Study guide: an antibody Fv against a DUF952 domain-containing protein

Target, DUF952 domain-containing protein from Alphaproteobacteria: MPLIFKIESESVWREAVATGWYAGADVDRSDGFVHFSTAQQITETAQRHFRGRAGLLAVAFEASDFGDRLVWEPSRGGALFPHLYPAAEGARIGLDPTRALWTMELPLGSDGVPIIPDRILAC
Starting antibody and first template, heavy and light chains, each numbered sequentially: VH: EVQLQQSGPELVQPGASVKISCKTSGYAFAFPKIHWVKQSHGKSLEWIGGIGDRFGSTSYKQSFKDKATLTVDKSSSTAYMELNSLTSEDSAVYYCATHDYDYWGQGTLVTVSA VL: DILLTQSPAILSVSPGERVSFSCRASQSVDNYLHWFQQRINGSPRLLIEYADQSASGIPSRFSGSGSGTDFTLTINSVESEDIADYYCQQGLSLPHTFGSGTKLEIK

Folding the sequences together gives this model.
């Protein structure tokens, strides 16, 4: 079963845990689905979207736990990326943060790119 | 190779409607999210809206909510944009583009005659 | 709506010169700022994505920099095929918005 990952600020994730709902990042809400990355995609995601950003977590999820809400769609050069749609038409995007399997801090590297731990890359 | 092929130019009268097609090819196994963009002669690019795969999810710029209707036909890998109640201000080149704007159609010229 | 202001409106240079294009956002767009080239009668072509990352197949003379609200596209040594309009675009918030463009001319 593949793991999928969300990069998010620790403070936003902590608030989501406290309130019981993770509503996605700004770009997720504007796009209408939560963006995830696979182990093969997350390094490029960090480089493209999170350069210079400290205080980040990678949050791990089991892709199969989302059922047909998870759609693999072409993005960036035609590669398939996991997108988590609302459960029903008109519902808000997001997820129950108790679905998270684990989190890992992503320390900021000397080149300004968040470092992806080997444990994530091995997934 | 990913390609977006748009339908040909349209010359229409005011008040009419037009439906522009955008056929995608080169993707394995999935239909991409599509954005539509307007470019009036000599002017910048203006986002009209986008359409995703699931539920036919659409988003529209507010000024286009009553002007444009976006649909997809997944079986033919084709996105459509219908423009209604055309006026001279709708004369423009219209583009479709993939989600990340890394692939664009060739553009469809719509001319609304006076 | 996030307004993208491009300056100058027109750049006129000789081949081989270094040129820079400016894009300023009315509010932070993080790194969700992209640059496009549009030659006459052509479709937009993605040059730089996420502020500073070259798109596939883009010549190395094109580079981007900036974050937040202030962004720059640079052509290190202008070539005649670079005659085009250049647009910035933000993808962080709907509606997506484009700048007014900068026209590059060759003297």
């Amino acid at each position: 079963m593949p793991l999928i990952f969300k990069i998010e600020s620790e403070s936003v994730w902590r608030e989501a845990v406290a309130t019981g709902w993770y509503a996605g990042a700004d770009v997720d809400r504007s796009d209408g689905f939560v963006h995830f990355s696979t182990a093969q995609q997350i390094t490029e995601t960090a480089q493209r979207h999170f350069r210079g950003r400290a205080g980040l977590l990678a949050v791990a999820f089991e892709a199969s736990d989302f059922g047909d809400r998870l759609v693999w769609e072409p993005s960036r050069g035609g590669a398939l990326f996991p997108h988590l749609y609302p459960a029903a038409e008109g519902a808000r995007i997001g997820l129950d943060p108790t679905r998270a399997l684990w989190t890992m801090e992503l320390p900021l590297g000397s080149d300004g790119v968040p470092i992806i731990p080997d444990r994530i890359l091995a997934c | 190779e990913v390609q977006l092929q748009q339908s040909g130019p349209e010359l229409v009268q005011p008040g009419a409607s037009v439906k522009i097609s955008c056929k995608t090819s080169g993707y394995a196994f999935a239909f991409p999210k599509i954005h539509w963009v307007k470019q009036s002669h000599g002017k910048s690019l203006e986002w009209i809206g986008g359409i995703g795969d699931r539920f036919g999810s659409t988003s529209y710029k507010q000024s286009f909510k009553d002007k444009a209707t976006l649909t997809v036909d997944k079986s033919s890998s084709t996105a459509y944009m219908e423009l209604n109640s055309l006026t001279s201000e709708d004369s423009a080149v219209y583009y479709c583009a993939t989600h990340d704007y890394d692939y664009w159609g060739q553009g469809t010229l719509v001319t609304v005659s006076a | 709506d996030i307004l993208l202001t491009q300056s100058p409106a027109i750049l006129s240079v000789s081949p081989g010169e270094r040129v820079s294009f400016s894009c300023r956002a009315s509010q932070s767009v993080d790194n969700y700022l992209h640059w496009f080239q549009q030659r006459i009668n052509g479709s937009p072509r993605l040059l730089i994505e996420y502020a500073d990352q070259s798109a596939s197949g883009i010549p190395s003379r094109f580079s981007g920099s900036g974050s937040g609200t202030d962004f720059t596209l640079t052509i290190n040594s202008v070539e005649s095929e670079d005659i085009a309009d250049y647009y910035c675009q933000q993808g962080l918030s709907l509606p997506h918005t484009f700048g007014s463009g900068t026209k590059l001319e060759i003297k």

Everything said here about binding comes from computed structure predictions, not from laboratory measurements.

1. Q: Light Ser93 sits in CDR-L3, where it makes only slight contact with target Ser30. Will S93P let the binder engage the target more strongly?
A: No, less strongly, by prediction. The template stays as it is. With Pro93 the model gives no trustworthy binding pose, so no new contacts can be read. A likely reason is that proline is rigid and restricts the backbone, which may disturb the loop around it.

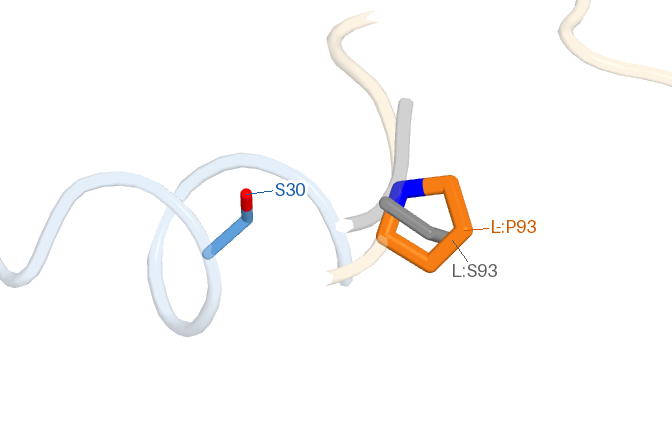
Close-up of light S93P beside target Ser30, with the old side chain in gray, the new one in orange and the target residue in blue. Throughout, dashed lines are the polar contacts of just the one model drawn; a bond that most other predictions lack is treated as absent in the text.

2. Q: Light Glu49, a framework residue beside CDR-L2, forms a salt bridge with target Arg48. Rate E49V: helps, hurts, or neutral?
A: Neutral, by prediction; the template is kept. Val49 gives up the salt bridge and rests against target Arg76 instead. Elsewhere, heavy Lys33 gains contact with Asp31, heavy Phe55 with Ala87 and heavy His99 with Phe33. Perhaps these small gains offset the lost charge pair.

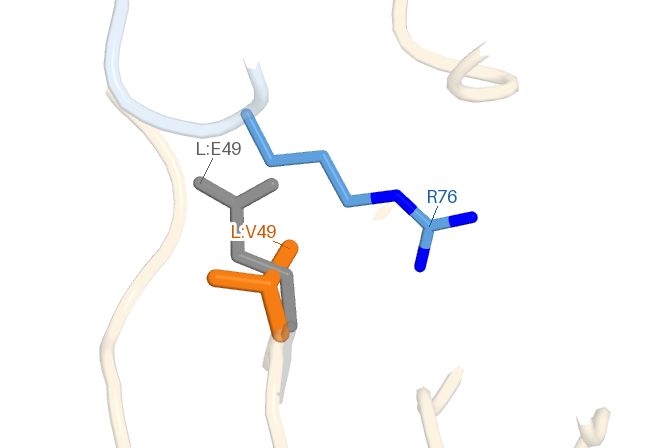
Close-up of light E49V with target Arg76, the old binder laid onto the new pose.

3. Q: Light Tyr50 in CDR-L2 lies against target Arg48 and His49. True or false: the Y50K variant is predicted to bind the target less tightly than the template does.
A: True, it is predicted to bind far less tightly, and the template is unchanged. The model finds no dependable placement for the variant. Lysine brings a positive charge close to a target arginine, where repulsion is likely, and it also removes the aromatic ring.

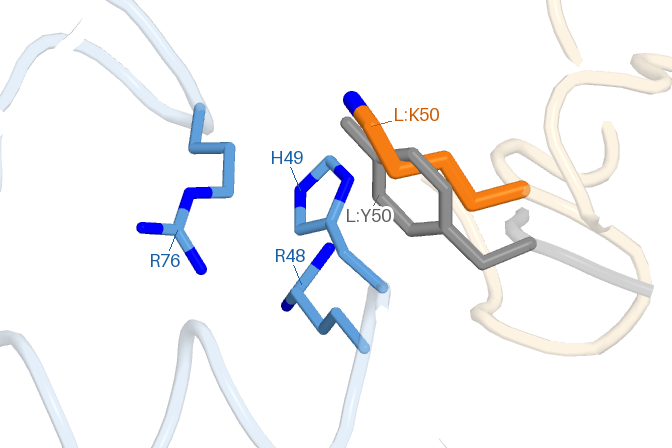
Close-up of light Y50K with target Arg48, His49 and Arg76.

4. Q: Heavy Tyr27 in CDR-H1 rests on target Pro74 and Gly78. Will Y27R let the binder engage the target more strongly?
A: No, less strongly, by prediction, so the template stands. The variant's pose is too uncertain to show what Arg27 touches. The likely loss is the aromatic ring, whose flat, largely apolar face suits a proline better than a charged chain does.

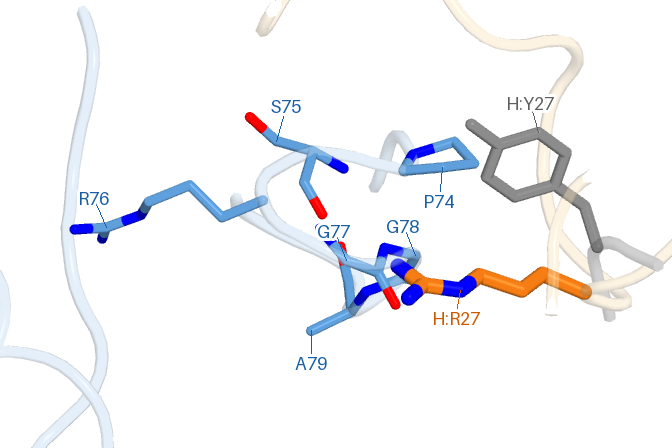
Close-up of heavy Y27R near target Pro74, Arg76 and Gly78, the variant laid onto the earlier design's pose.

5. Q: Light Leu94 in CDR-L3 sits against target Ser30. Rate L94Q: helps, hurts, or neutral?
A: Hurts, by prediction; the template does not change. No reliable pose emerges with Gln94, so its contacts stay unknown. Glutamine is close to leucine in size but polar, which suggests that the apolar character of leucine matters here.

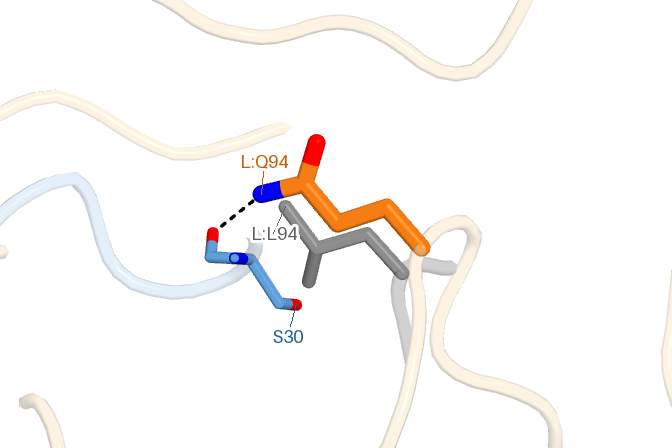
Close-up of light L94Q beside target Ser30.

6. Q: Three mutations arrive together: heavy P32Y, heavy G52L and light N31H. Heavy Pro32 in CDR-H1 touches target Pro74, heavy Gly52 in CDR-H2 just reaches Tyr85, and light Asn31 in CDR-L1 hydrogen-bonds to the backbone of Arg48 and lies against His49. True or false: this variant is predicted to bind the target less tightly than the template does.
A: False; it is predicted to bind more tightly, and it becomes the new template. Heavy Tyr32 now meets Phe33, Glu73 and His83, while heavy Leu52 meets Gly32, Phe33 and Tyr85. Light His31 keeps the bond to the Arg48 backbone and adds one to His49. Heavy Lys33 also gains a bond to the backbone of Ser30, and light Glu49 a salt bridge with Arg76, though light Tyr32 loses its contact with His49. The larger heavy side chains probably cover more of the surface around Phe33, but the three mutations cannot be credited separately.

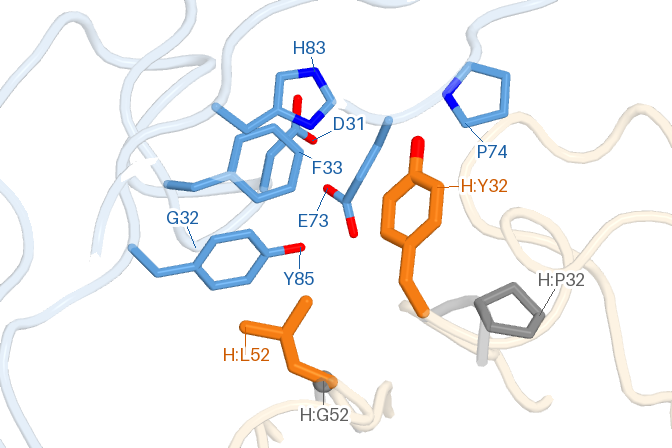
Close-up of heavy P32Y and G52L with target Phe33, Glu73, His83 and Tyr85, the old binder laid onto the new pose.

7. Q: Heavy Phe29 in CDR-H1 touches target Pro74, while in CDR-L3 light Leu92 touches Asp26 and light Leu94 touches Ser30. Will F29I, L92A and L94Y together let the binder engage the target more strongly?
A: No, far less strongly, by prediction, and the template from design 6 remains. The model cannot place this variant with confidence. Alanine at light 92 is much smaller than leucine and may leave a gap, but the blame cannot be divided among the three.

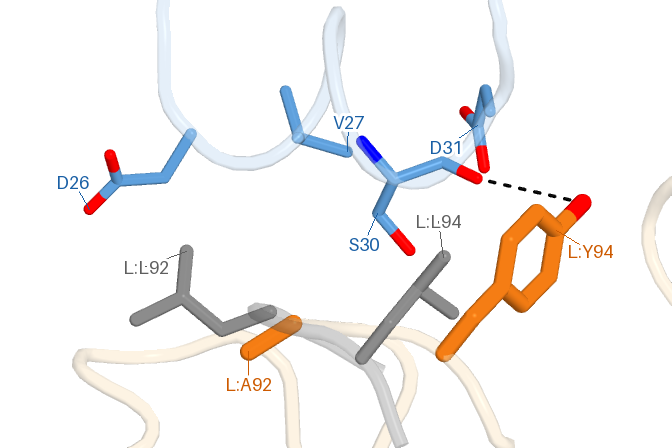
Close-up of light L92A and L94Y with target Asp26, Val27, Ser30 and Asp31.

8. Q: Three light-chain mutations come as a set. Tyr32 in CDR-L1 lies against target Val27, Ala55 in CDR-L2 is only just within reach of Arg76, and Ser93 in CDR-L3 is similarly marginal at Ser30. Rate Y32L, A55M and S93R together: helps, hurts, or neutral?
A: Hurts, and badly, by prediction; the template is retained. Yet Leu32 still meets Val27, Met55 gains contact with Arg76, and Arg93 grazes Asp26 and Ser30. Light Gly91 even adds a backbone hydrogen bond to Ser30, and heavy Arg54 a salt bridge with Asp68. The contacts do not explain the drop, and no single mutation can be blamed.

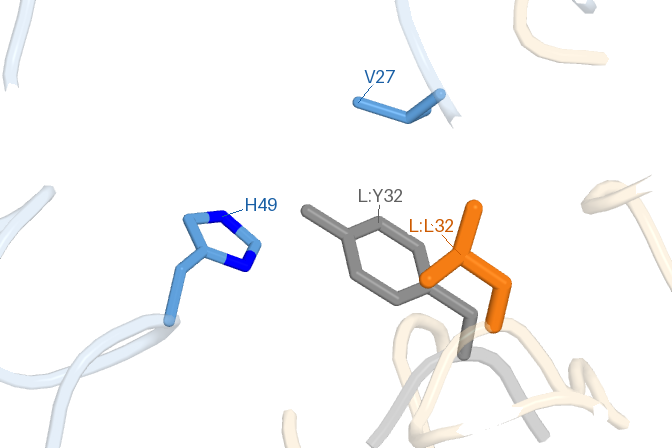
Close-up of light Y32L with target Val27 and His49.

9. Q: Heavy Asp102 in CDR-H3 lies against target Arg76; in CDR-L3, light Leu92 touches Asp26 and light Ser93 brushes Ser30. True or false: the variant with D102W, L92M and S93T is predicted to bind the target less tightly than the template does.
A: True, it is predicted to bind less tightly, so the template holds. Heavy Trp102 stays against Arg76 and light Thr93 still brushes Ser30, but light Met92 makes only faint contact with Asp26, Val27 and Ser30. That weaker hold may contribute, as may the loss of a negative charge beside Arg76; the set does not separate them.

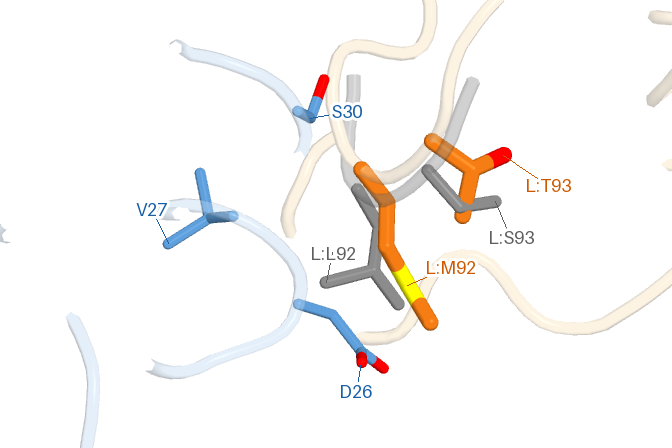
Close-up of light L92M and S93T with target Asp26, Val27 and Ser30.

10. Q: In the current template, light Glu49 forms salt bridges with both target Arg48 and Arg76. Will E49Q let the binder engage the target more strongly?
A: Yes, more strongly, by prediction, and this design becomes the new template. Gln49 loses both salt bridges and only grazes Arg76, while light Leu92 gains a backbone hydrogen bond to Ser30. Glutamine is neutral but nearly the same size as glutamate, so the charge seems unnecessary here. The contacts at position 49 do not account for the gain.

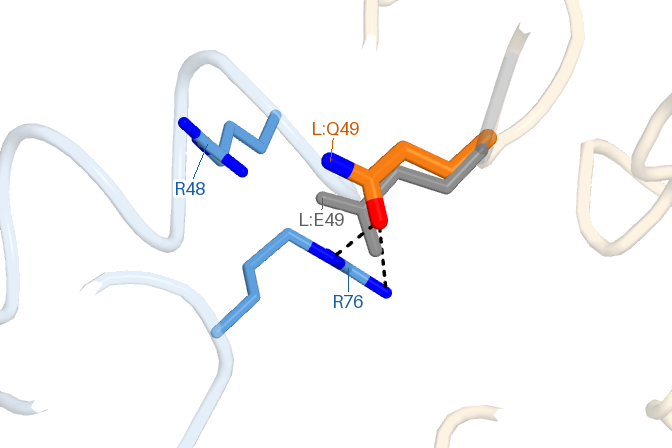
Close-up of light E49Q with target Arg48 and Arg76.

11. Q: Heavy Phe55 in CDR-H2 rests on target Ala88 and Glu89. Rate F55M: helps, hurts, or neutral?
A: Hurts, by a large margin in the prediction; the template stays. Met55 keeps Ala88 but trades Glu89 for Tyr85, and light Leu92 loses its backbone bond to Ser30. Methionine is apolar but lacks the broad ring of phenylalanine, which may be what this patch favors.

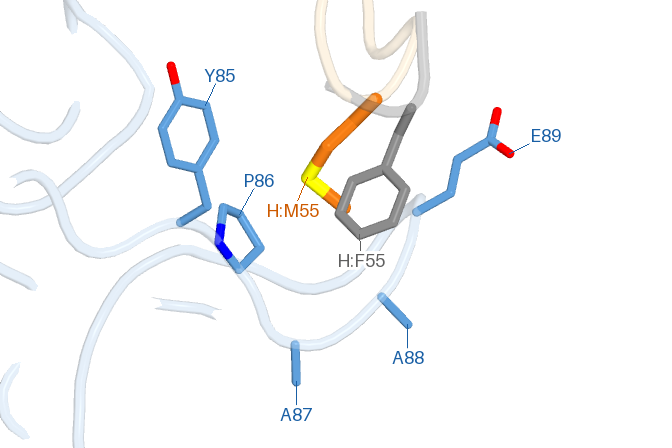
Close-up of heavy F55M with target Tyr85, Ala88 and Glu89.

12. Q: Heavy Ser57 in CDR-H2 has no steady contact with the target. True or false: the S57R variant is predicted to bind the target less tightly than the template does.
A: True, it is predicted to bind far less tightly, and the template is untouched. The variant has no pose firm enough to interpret, so the contacts offer no explanation. Arginine is much larger than serine and charged, and may simply not fit.

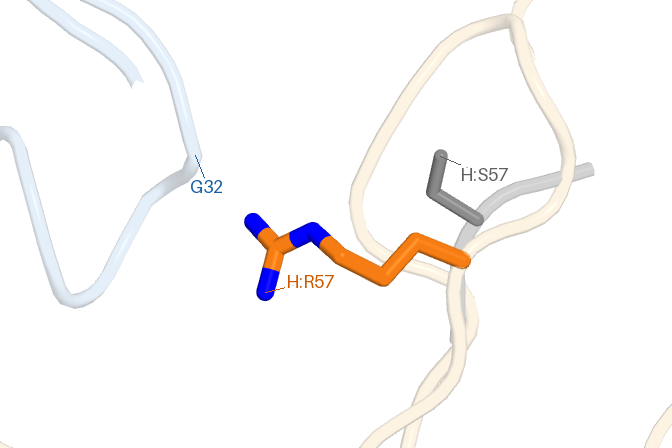
Close-up of heavy S57R with target Gly32.

13. Q: Heavy Phe55, still against target Ala88 and Glu89, is changed again. Will F55L let the binder engage the target more strongly?
A: No, less strongly, by prediction, and the template carries on. Leu55 shifts to Tyr85 and Pro86, and the light Leu92 backbone bond to Ser30 is lost again. Leucine, like methionine, is apolar without being aromatic, which fits the idea that the ring matters.

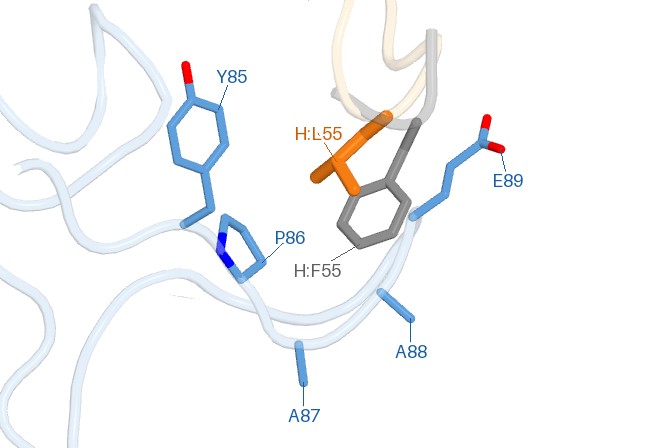
Close-up of heavy F55L with target Tyr85, Pro86, Ala88 and Glu89.

14. Q: Heavy Phe29 in CDR-H1 touches target Pro74. Rate F29S: helps, hurts, or neutral?
A: Helps, by prediction, and the variant becomes the template. Ser29 has only a trace of contact with Pro74, while heavy Asp100 gains a hydrogen bond to Ser75. The smaller side chain may ease crowding in the loop, but the contacts alone do not establish why it helps.

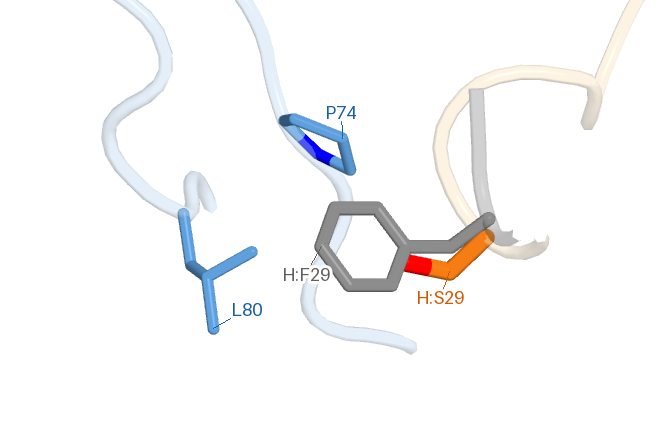
Close-up of heavy F29S with target Pro74 and Leu80.

The overall best is this last template, with heavy F29S, P32Y and G52L and light N31H and E49Q. It is predicted to bind far better than the starting design: VH: EVQLQQSGPELVQPGASVKISCKTSGYASAFYKIHWVKQSHGKSLEWIGGILDRFGSTSYKQSFKDKATLTVDKSSSTAYMELNSLTSEDSAVYYCATHDYDYWGQGTLVTVSA VL: DILLTQSPAILSVSPGERVSFSCRASQSVDHYLHWFQQRINGSPRLLIQYADQSASGIPSRFSGSGSGTDFTLTINSVESEDIADYYCQQGLSLPHTFGSGTKLEIK

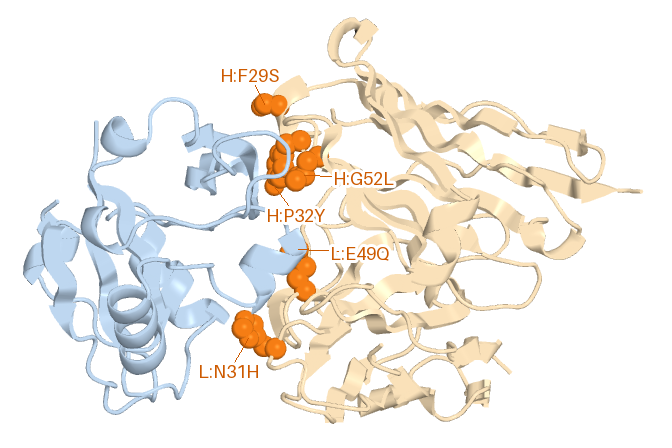
The whole final complex, with the target in pale blue, the binder in pale orange and the side chains that differ from the start shown as orange spheres.

What does this target want from a binder? On the heavy chain, the predictions favor aromatic residues at 27, near Pro74, and at 55, against Ala88 and Glu89, where both methionine and leucine fall short. Tyr32 and Leu52 fill the area around Phe33, though their benefit was seen only together with light His31. Position 29 favors a small serine over phenylalanine, and position 57 does not favor arginine. Arg54 pairs with Asp68 and Asp100 bonds to Ser75, but neither was varied.

On the light chain, the predictions favor an aromatic residue at 50, beside Arg48 and His49, and leucine at 94. Leucine at 92 also looks suitable, though its replacements were tried only in sets. His31 bonds to His49. Position 49 needs no charge: valine was neutral in the first template, and glutamine helped in a later one. At 93, proline is disfavored, while arginine and threonine appeared only within losing sets. Overall, the predictions advise against placing lysine at light 50, near the target's arginines, and against giving up the aromatic rings at heavy 27 and 55. They also show that extra contacts do not guarantee a better design.